# Fitting a nanobody around a monooxygenase's arginine

An arginine projects from a helix of the target, an antibiotic biosynthesis monooxygenase from Actinomycetes. It offers a binder both a charged tip to pair with and a hydrocarbon stem to lean against.

Target sequence: MVAVIDVPAEDVASLQRYEDLVLPLLARHGGELERRLRSADGTTEVHVLAFASDAAYRGYLADPERTAHRVLVDGVPVQTRVLEGMVDVR

Starting nanobody: EVQLLESGGGEVQPGGSLRLSCAASGFTFSSYWMHWYRQAPGKQREWVSTIITGGTTFYAESVKGRFTISRDNAKNTLYLQMSSLRAEDTAVYYCARDDPPNTYLLVWGQGTLVTVKP

In silico complex, binder last:
């Protein structure tokens, strides 16, 4: 799956801090961060994620440590698009 | 016009119990994840508990076995049953609405004060 994440320029540091803390929790749920891409100005990140199941992904989203860190992005108007059903064509 | 209104806070002795409620309006309550957070004086707001759309519950380690989160989708109400209360549980308690991964913005209630007095 692919997540496209956009954030205002003034909030780039808050997003990066949050994502740096929660992305390592993927492994606990059998998830893998295959790619993490960032635009030059930092306002867009693209995460290529792999999970064995939808239930594993939802377990990551509900992870207590991930949830505890949500206060770091409180009030940050992050825009997300989650693209499911993606297959590697190379 | 999303609103979250907490109630049920008050003063209680150590070892006592309280039940907090959060009345929700302006959205389809059953479609959202709900959290409780708390903020003690001079401290950062901290996560307490979560209930997701399937009914699965999660708890911070400091409250496991003492607090129970629940929801009544017919009444658009979130609950936190607190027991075996301790002085360190003194805080303003907030309910919050969440919809991961679609948003990073939590919608907060106004809070209800719980004071555990010696």
């Amino acid at each position: 799956m692919v997540a496209v994440i956009d954030v205002p320029a003034e909030d780039v540091a808050s997003l990066q801090r949050y994502e740096d803390l929660v992305l390592p929790l993927l492994a606990r749920h059998g998830g893998e961060l295959e790619r993490r891409l960032r635009s030059a100005d930092g306002t867009t990140e693209v995460h290529v994620l792999a999970f064995a199941s939808d239930a594993a992904y939802r377990g990551y989203l509900a992870d207590p440590e991930r949830t505890a860190h949500r206060v770091l992005v409180d009030g940050v108007p992050v825009q997300t698009r989650v693209l499911e059903g993606m297959v590697d064509v190379r | 016009e999303v609103q979250l209104l907490e109630s049920g806070g008050g003063e209680v002795q150590p070892g006592g119990s309280l039940r907090l409620s959060c009345a929700a309006s302006g959205f389809t309550f059953s479609s959202y994840w709900m959290h409780w957070y708390r903020q003690a004086p001079g401290k950062q707001r901290e996560w307490v508990s979560t209930i997701i759309t399937g009914g699965t519950t999660f708890y911070a380690e400091s409250v496991k076995g003492r607090f129970t989160i629940s929801r009544d989708n017919a009444k658009n109400t979130l609950y936190l049953q607190m027991s075996s209360l301790r002085a360190e549980d003194t805080a303003v308690y907030y309910c919050a609405r969440d919809d991961p991964p679609n948003t990073y913005l939590l919608v907060w209630g106004q809070g209800t004060l719980v004071t555990v007095k010696p």

All structures and outcomes here are computational predictions, untested by experiment. Numbering runs sequentially along each chain, without an antibody scheme.

The arginine is target R70. At the start, the binder's CDR3 loop meets it with a salt bridge from D98, packing from L106 and a backbone hydrogen bond from Y104. Binder framework residues Y37, W47 and W108 cover the target stretch from P64 to D74. Each step edits the best design so far and is compared with it.

## The CDR3 loop

Problem 1. The starting design takes N to P at position 102 and Y to M at position 104. What happens?

Solution. Computed binding goes down sharply, so the start stays. Binder N102 only grazes target T80, but Y104 lies against target Y18, V73 and V78 and hydrogen-bonds to E19. The variant has no reliable placement. Methionine lacks tyrosine's ring and hydroxyl, while proline restricts the backbone, so either could be responsible.

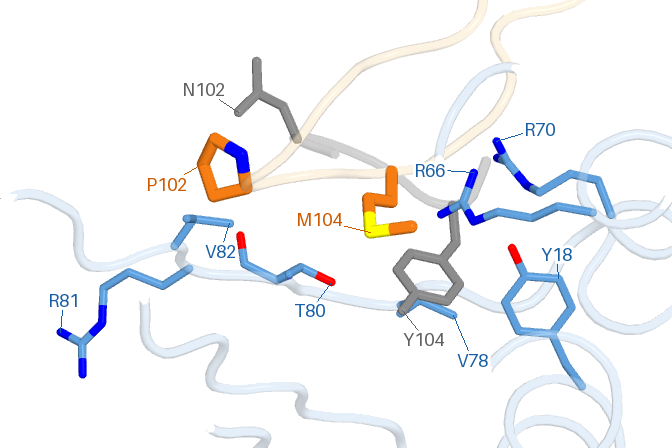
Edits at binder positions 102 and 104, with old side chains gray, new ones orange and target residues, including Y18, R70 and V78, blue. The close-ups each come from a single predicted structure, whose polar contacts are dashed; the discussion ignores those that don't recur across predictions.

Problem 2. What follows from P to D at position 101 with L to K at position 105?

Solution. Computed binding goes up greatly, and both edits carry forward. Binder position 101 trades packing against target Y57, L61 and V82 for a salt bridge to target R58. Position 105 leaves target G75, V76 and P77 and merely brushes R70.

Elsewhere, binder H35 gains target T67, and binder T103 meets target L61 and hydrogen-bonds to R66. Binder F58 loses target A62, while Y104 loses target V73 and its backbone bond to R70. The new charge pair may help, as may a loop freed from proline's constraint.

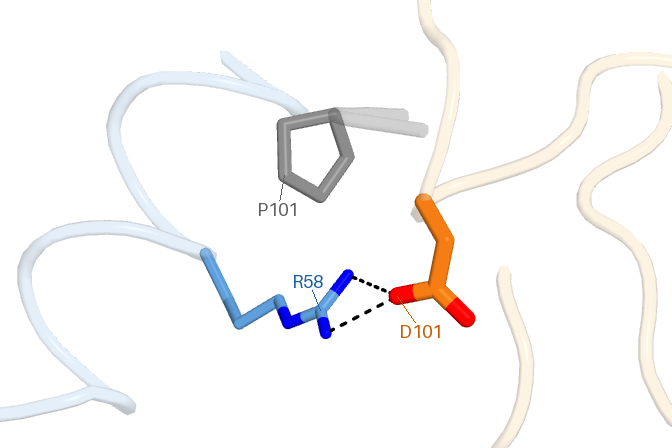
P to D at position 101 beside target R58, with the designs overlaid.

## CDR1 and CDR2 beside the target helix

Problem 3. How does F to Y at position 58, in CDR2, fare with N to G at position 102, in CDR3?

Solution. Computed binding falls a long way, and neither edit is kept. Binder F58 rests on target P64 and N102 skims target T80, but the variant's contacts are uncertain. Glycine may loosen CDR3 too much, though this step cannot separate the edits.

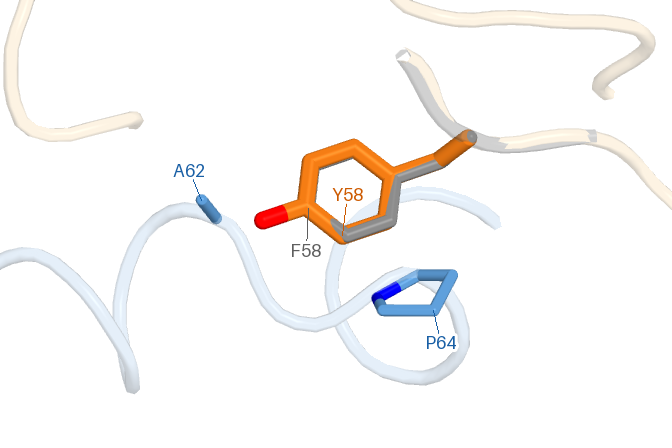
F to Y at position 58 near target A62 and P64, overlaid on the earlier pose.

Problem 4. CDR1 takes W to M at position 33 and H to N at position 35. Which way does computed binding move?

Solution. It goes far down, and the pair is dropped. Binder W33 covers target L61 and A62, and H35 touches target T67. With both rings replaced, no dependable pose emerges, so the contacts cannot identify the cause.

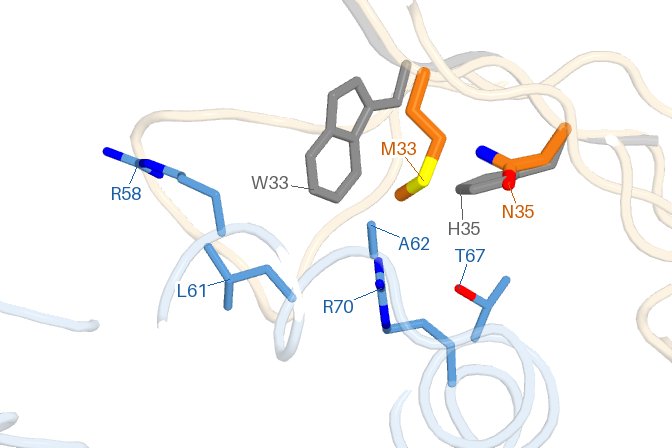
Edits at binder positions 33 and 35 near target L61, A62 and T67.

## CDR3 and the neighbouring loops

Problem 5. What comes of I to F at position 52, in CDR2, with Y to R at position 104?

Solution. Computed binding drops steeply, and the edits are discarded. Binder I52 touches target A62. Binder Y104 now nestles among target I5, Y18, E19, V78 and T80, hydrogen-bonding to E19. Arginine could in principle pair with that glutamate, but may suit the nonpolar neighbours poorly. The variant's placement is unresolved.

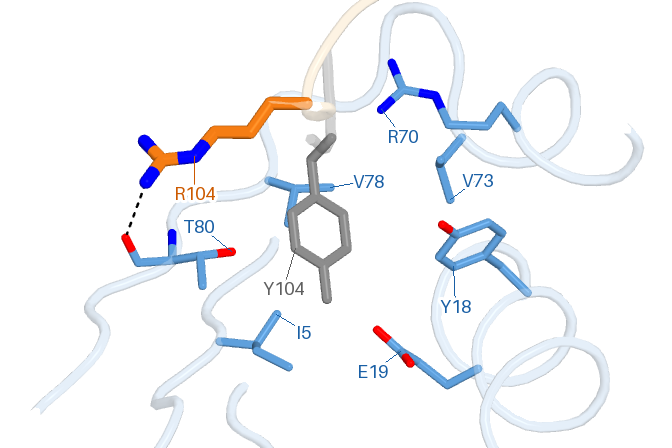
Y to R at position 104 among target I5, Y18, E19 and V78.

Problem 6. This step combines T to Q at position 103 and Y to L at position 104. What results?

Solution. A large fall in computed binding rules the pair out. Binder Q103 keeps a hydrogen bond to target R66 but loses threonine's contacts with L61 and R70. Binder L104 only skims target R70 and V78, and binder H35 leaves target T67. Leucine seems too short to fill tyrosine's place, and its side chain cannot bond to target E19.

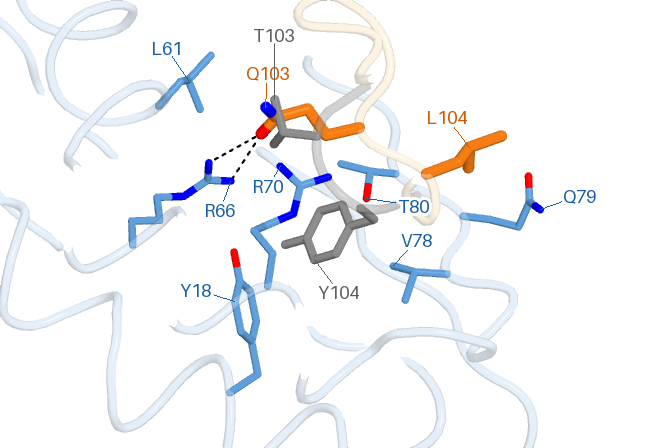
Edits at binder positions 103 and 104 near target R66, R70 and V78.

Problem 7. What about Y to P at position 104 with K to Q at position 105?

Solution. Computed binding goes down heavily, and neither edit stays. No trustworthy pose is found. Since binder K105 hardly reaches target R70, the likelier cost is exchanging the well-packed Y104 for a small, rigid residue.

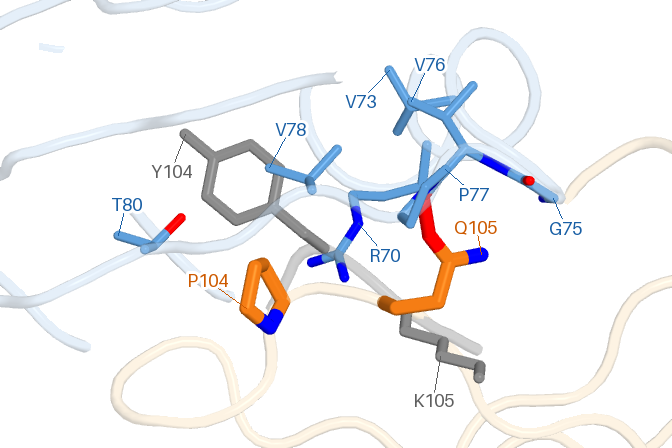
Edits at binder positions 104 and 105 near target R70, V73 and V78.

Problem 8. How does the binder respond to D to E at position 101 and L to Y at position 106?

Solution. Its computed binding is far lower, so both are set aside. Binder D101 pairs with target R58 and L106 leans on target R70, while their replacements cannot be placed reliably. Glutamate preserves the charge, so its extra length or tyrosine's bulk may be the obstacle.

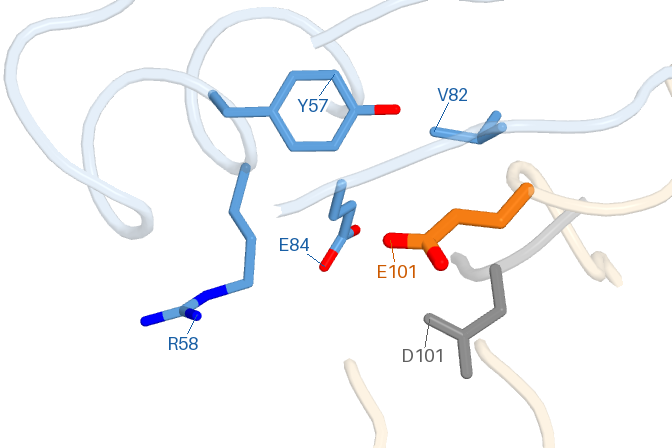
D to E at position 101 near target Y57, R58, V82 and E84.

Problem 9. What does N to S at position 102 do alongside Y to R at position 104?

Solution. The pair sends computed binding far down and is not retained. The pose is uncertain. Binder N102 has little contact to lose, whereas Y104 has extensive packing and its bond to target E19. Arginine also features in step 5, which suggests a poor fit here.

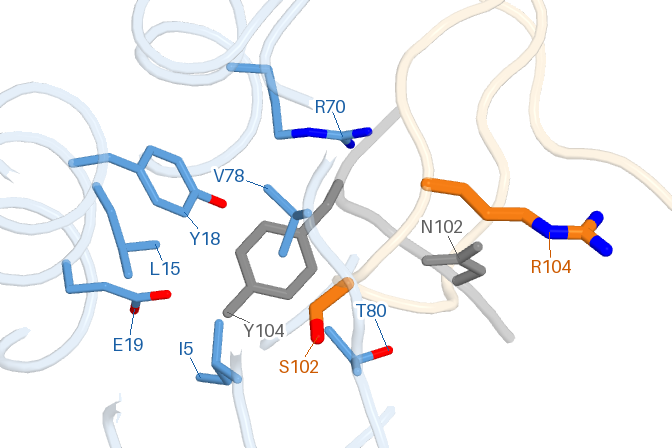
Edits at binder positions 102 and 104 near target Y18, E19 and T80, overlaid on the earlier pose.

Problem 10. Two rings enter CDR3 through N to Y at position 102 and L to F at position 106. What is the effect?

Solution. Computed binding declines sharply, and both are left behind. The old side chains lie by target T80 and R70, respectively. Larger ones might crowd the loop, but without a credible pose that remains a guess.

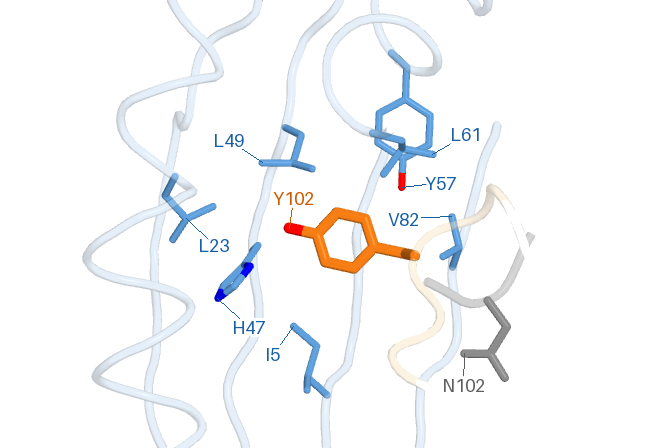
N to Y at position 102 near target H47, Y57 and L61, overlaid on the earlier pose.

Problem 11. How do W to Y at position 33 and F to H at position 58 fare?

Solution. Computed binding goes down greatly, so neither is adopted. Binder Y33 keeps target A62 but loses L61, and binder H58 still meets target P64. Binder D101 loses its salt bridge, and T103 now bonds to target R66 through backbone. The effects appear to spread into CDR3.

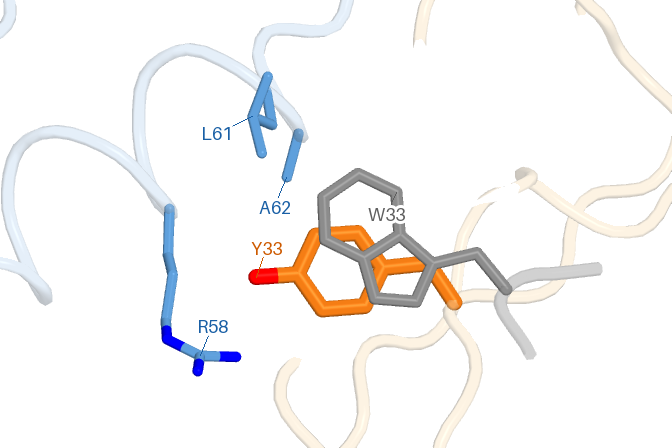
W to Y at position 33 beside target R58, L61 and A62.

Problem 12. What follows I to L at position 52 with L to D at position 106?

Solution. Computed binding falls steeply, and the pair is rejected. Binder I52 and L106 lie against target A62 and R70, but the variant has no clear placement. Aspartate might seem suited to arginine, yet it removes nonpolar surface and could repel binder D98, already paired there.

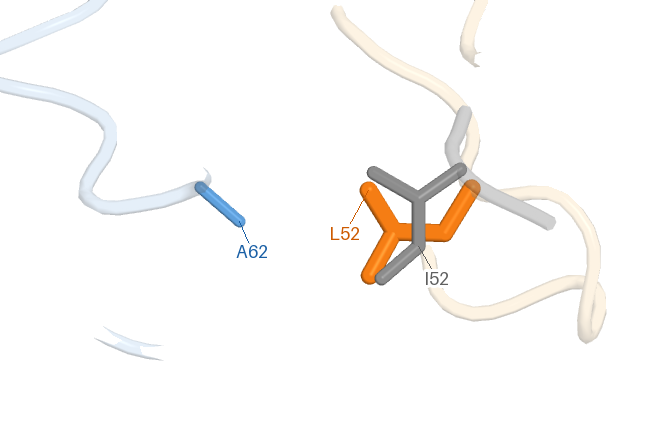
I to L at position 52 beside target A62, overlaid on the earlier pose.

Problem 13. Next come I to T at position 52 and T to P at position 103. What happens?

Solution. Computed binding ends up far lower, and neither carries forward. Binder I52 touches target A62, while T103 contacts target L61, R66 and R70. The new contacts are unknown. Proline lacks both a hydroxyl and a backbone NH, which plausibly disrupts threonine's hydrogen bonds.

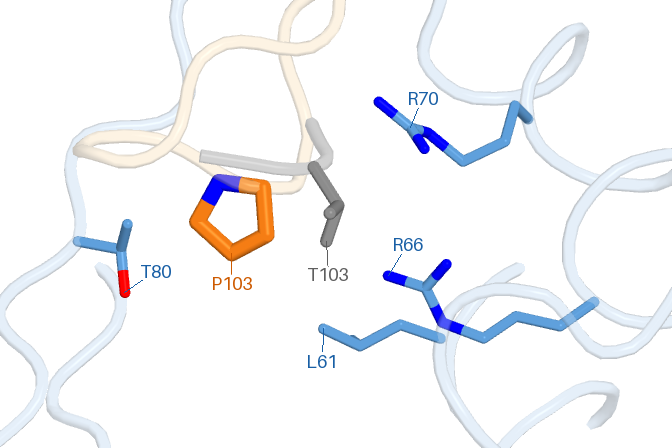
T to P at position 103 near target L61, R66 and R70.

Problem 14. What is the outcome of D to E at position 101 with Y to I at position 104?

Solution. Down goes computed binding, by a wide margin, and the best design so far stands. The variant cannot be positioned with confidence. Isoleucine cannot reproduce tyrosine's bond to target E19, and the longer acid may meet target R58 less well.

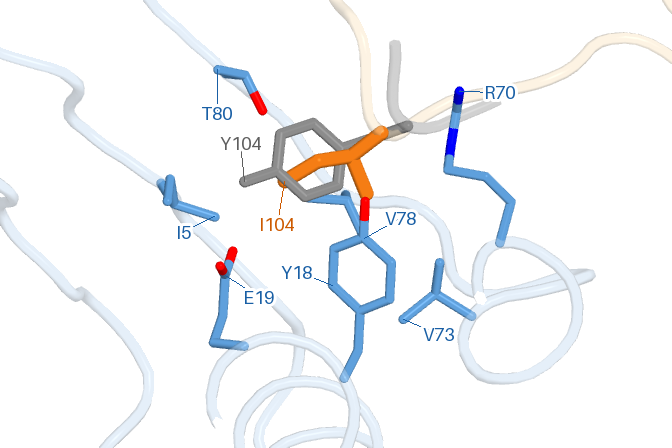
Y to I at position 104 among target Y18, E19 and V78.

Problem 15. How does W to N at position 33 fare with F to Y at position 58?

Solution. Computed binding goes up sharply, making this the best design so far. Binder N33 gives up target L61 and scarcely reaches A62, while binder Y58 keeps target P64. New hydrogen bonds involving backbone link binder N102, T103 and K105 to target V78, R66 and R70, respectively. The binder loses its earlier T103 bond to R66, its D101 salt bridge and its H35 packing.

A smaller residue at position 33 may let CDR3 settle differently, though methionine there accompanies a fall in step 4. So does binder Y58 in step 3, and neither edit earns the credit alone.

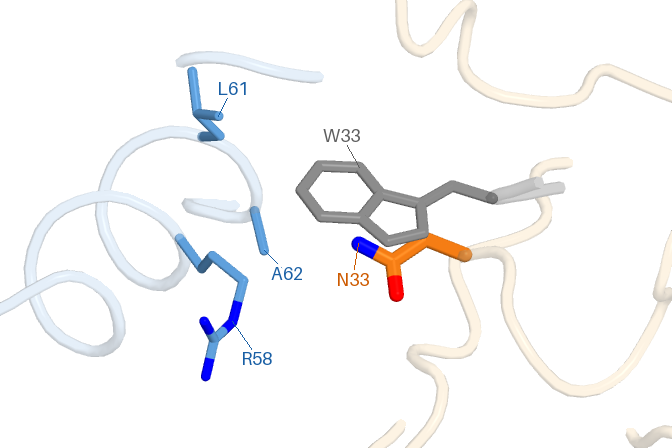
W to N at position 33 beside target R58, L61 and A62.

## The target helix from P64 to R70

Problem 16. With N33 in place, the binder takes Y to F at position 58 and T to P at position 103. What results?

Solution. Computed binding drops greatly, so Y58 and T103 remain. Binder F58 still touches target P64. Binder P103 keeps the backbone bond to target R66 but loses L61 and R70. Binder N102 switches its bond from target V78 to T80, Y37 leaves target V71, and W108 loses its bond to target D74. Proline may distort the loop, although its effect is not isolated.

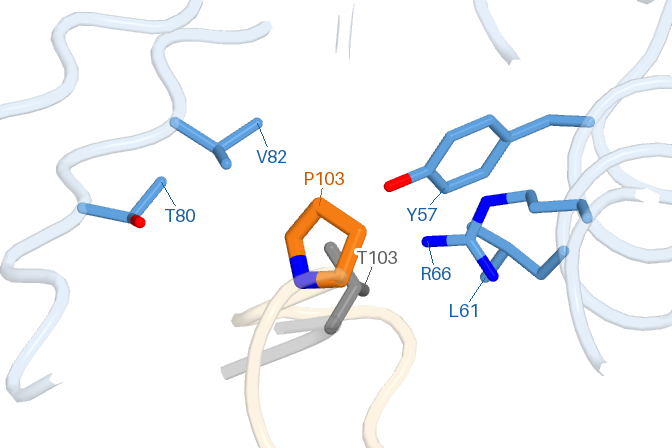
T to P at position 103 near target L61, R66 and T80.

Problem 17. What do T to L at position 103 and L to V at position 106 bring?

Solution. They bring computed binding far down and are dropped. Both original residues contact target R70, and the variant lacks a reliable pose. Leucine may crowd threonine's space, while the shorter valine may not reach the arginine.

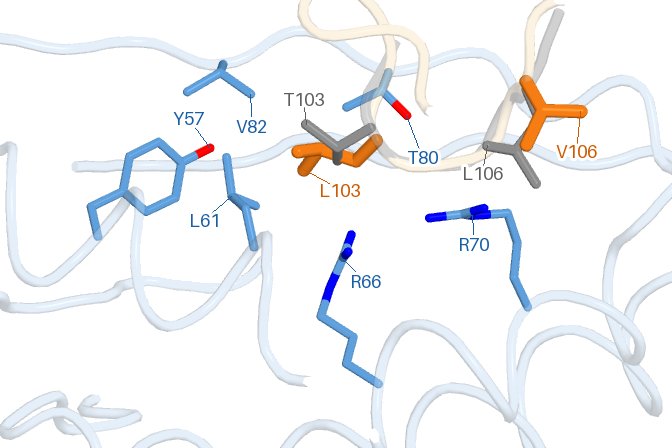
Edits at binder positions 103 and 106 near target L61, R66 and R70.

Problem 18. What happens with D to L at position 98 and L to I at position 106?

Solution. Computed binding goes down steeply, and neither is kept. Binder L98 rests against target T67 and R70 but cannot form the salt bridge, and I106 touches target R70 and D74. The pose shifts: binder H35 regains target T67, N102 loses target V78, and T103 loses target L61 and its bond to R66. Added packing apparently cannot replace these interactions.

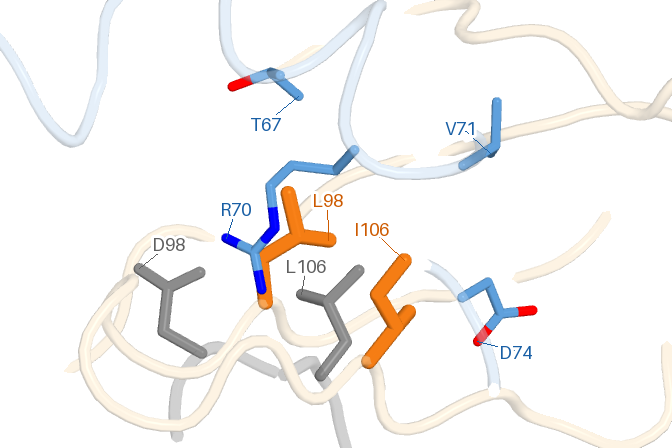
Edits at binder positions 98 and 106 near target T67, R70 and D74.

Problem 19. What follows Y to H at position 58 with N to D at position 102?

Solution. Computed binding falls a long way, and the edits are discarded. Binder H58 still meets target P64, but D102 loses the hydrogen bond to target V78's backbone. Asparagine can donate such a bond and charged aspartate cannot, a plausible cause, though histidine may contribute.

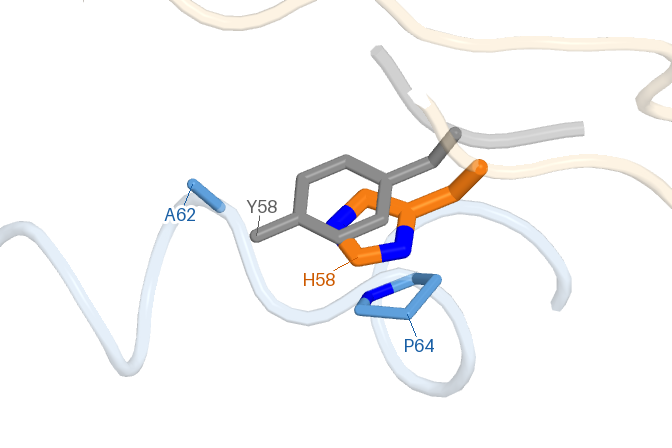
Y to H at position 58 near target A62 and P64.

## The whole interface

The best design overall comes from step 15, with computed binding far above the start and a confidently predicted interface. It differs from the start in carrying N33, Y58, D101 and K105.

Final nanobody: EVQLLESGGGEVQPGGSLRLSCAASGFTFSSYNMHWYRQAPGKQREWVSTIITGGTTYYAESVKGRFTISRDNAKNTLYLQMSSLRAEDTAVYYCARDDPDNTYKLVWGQGTLVTVKP

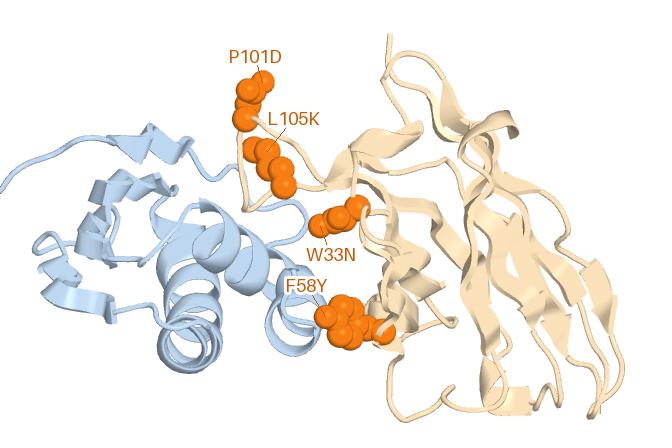
The final complex, with the target pale blue, the binder pale orange and side chains that differ from the start as orange spheres.

The predictions favor a binder that surrounds target R70 with an acid at position 98, leucine at 106 and backbone hydrogen bonds from 103 and 105. They favor tyrosine at 104, its ring among target I5, Y18, V78 and T80 and its hydroxyl available to E19. Small polar residues suit the adjoining positions, with asparagine at 102 and threonine at 103. Framework aromatics Y37, W47 and W108, and binder R45 paired with target D74, complete the modelled interface, though no step varies them.

Because edits come in pairs, individual preferences remain inferences: D101 is favored together with K105, and N33 together with Y58. The predictions argue against replacing binder Y104, putting proline at positions 102 to 104, removing the charge at 98, or changing the shape or charge of L106.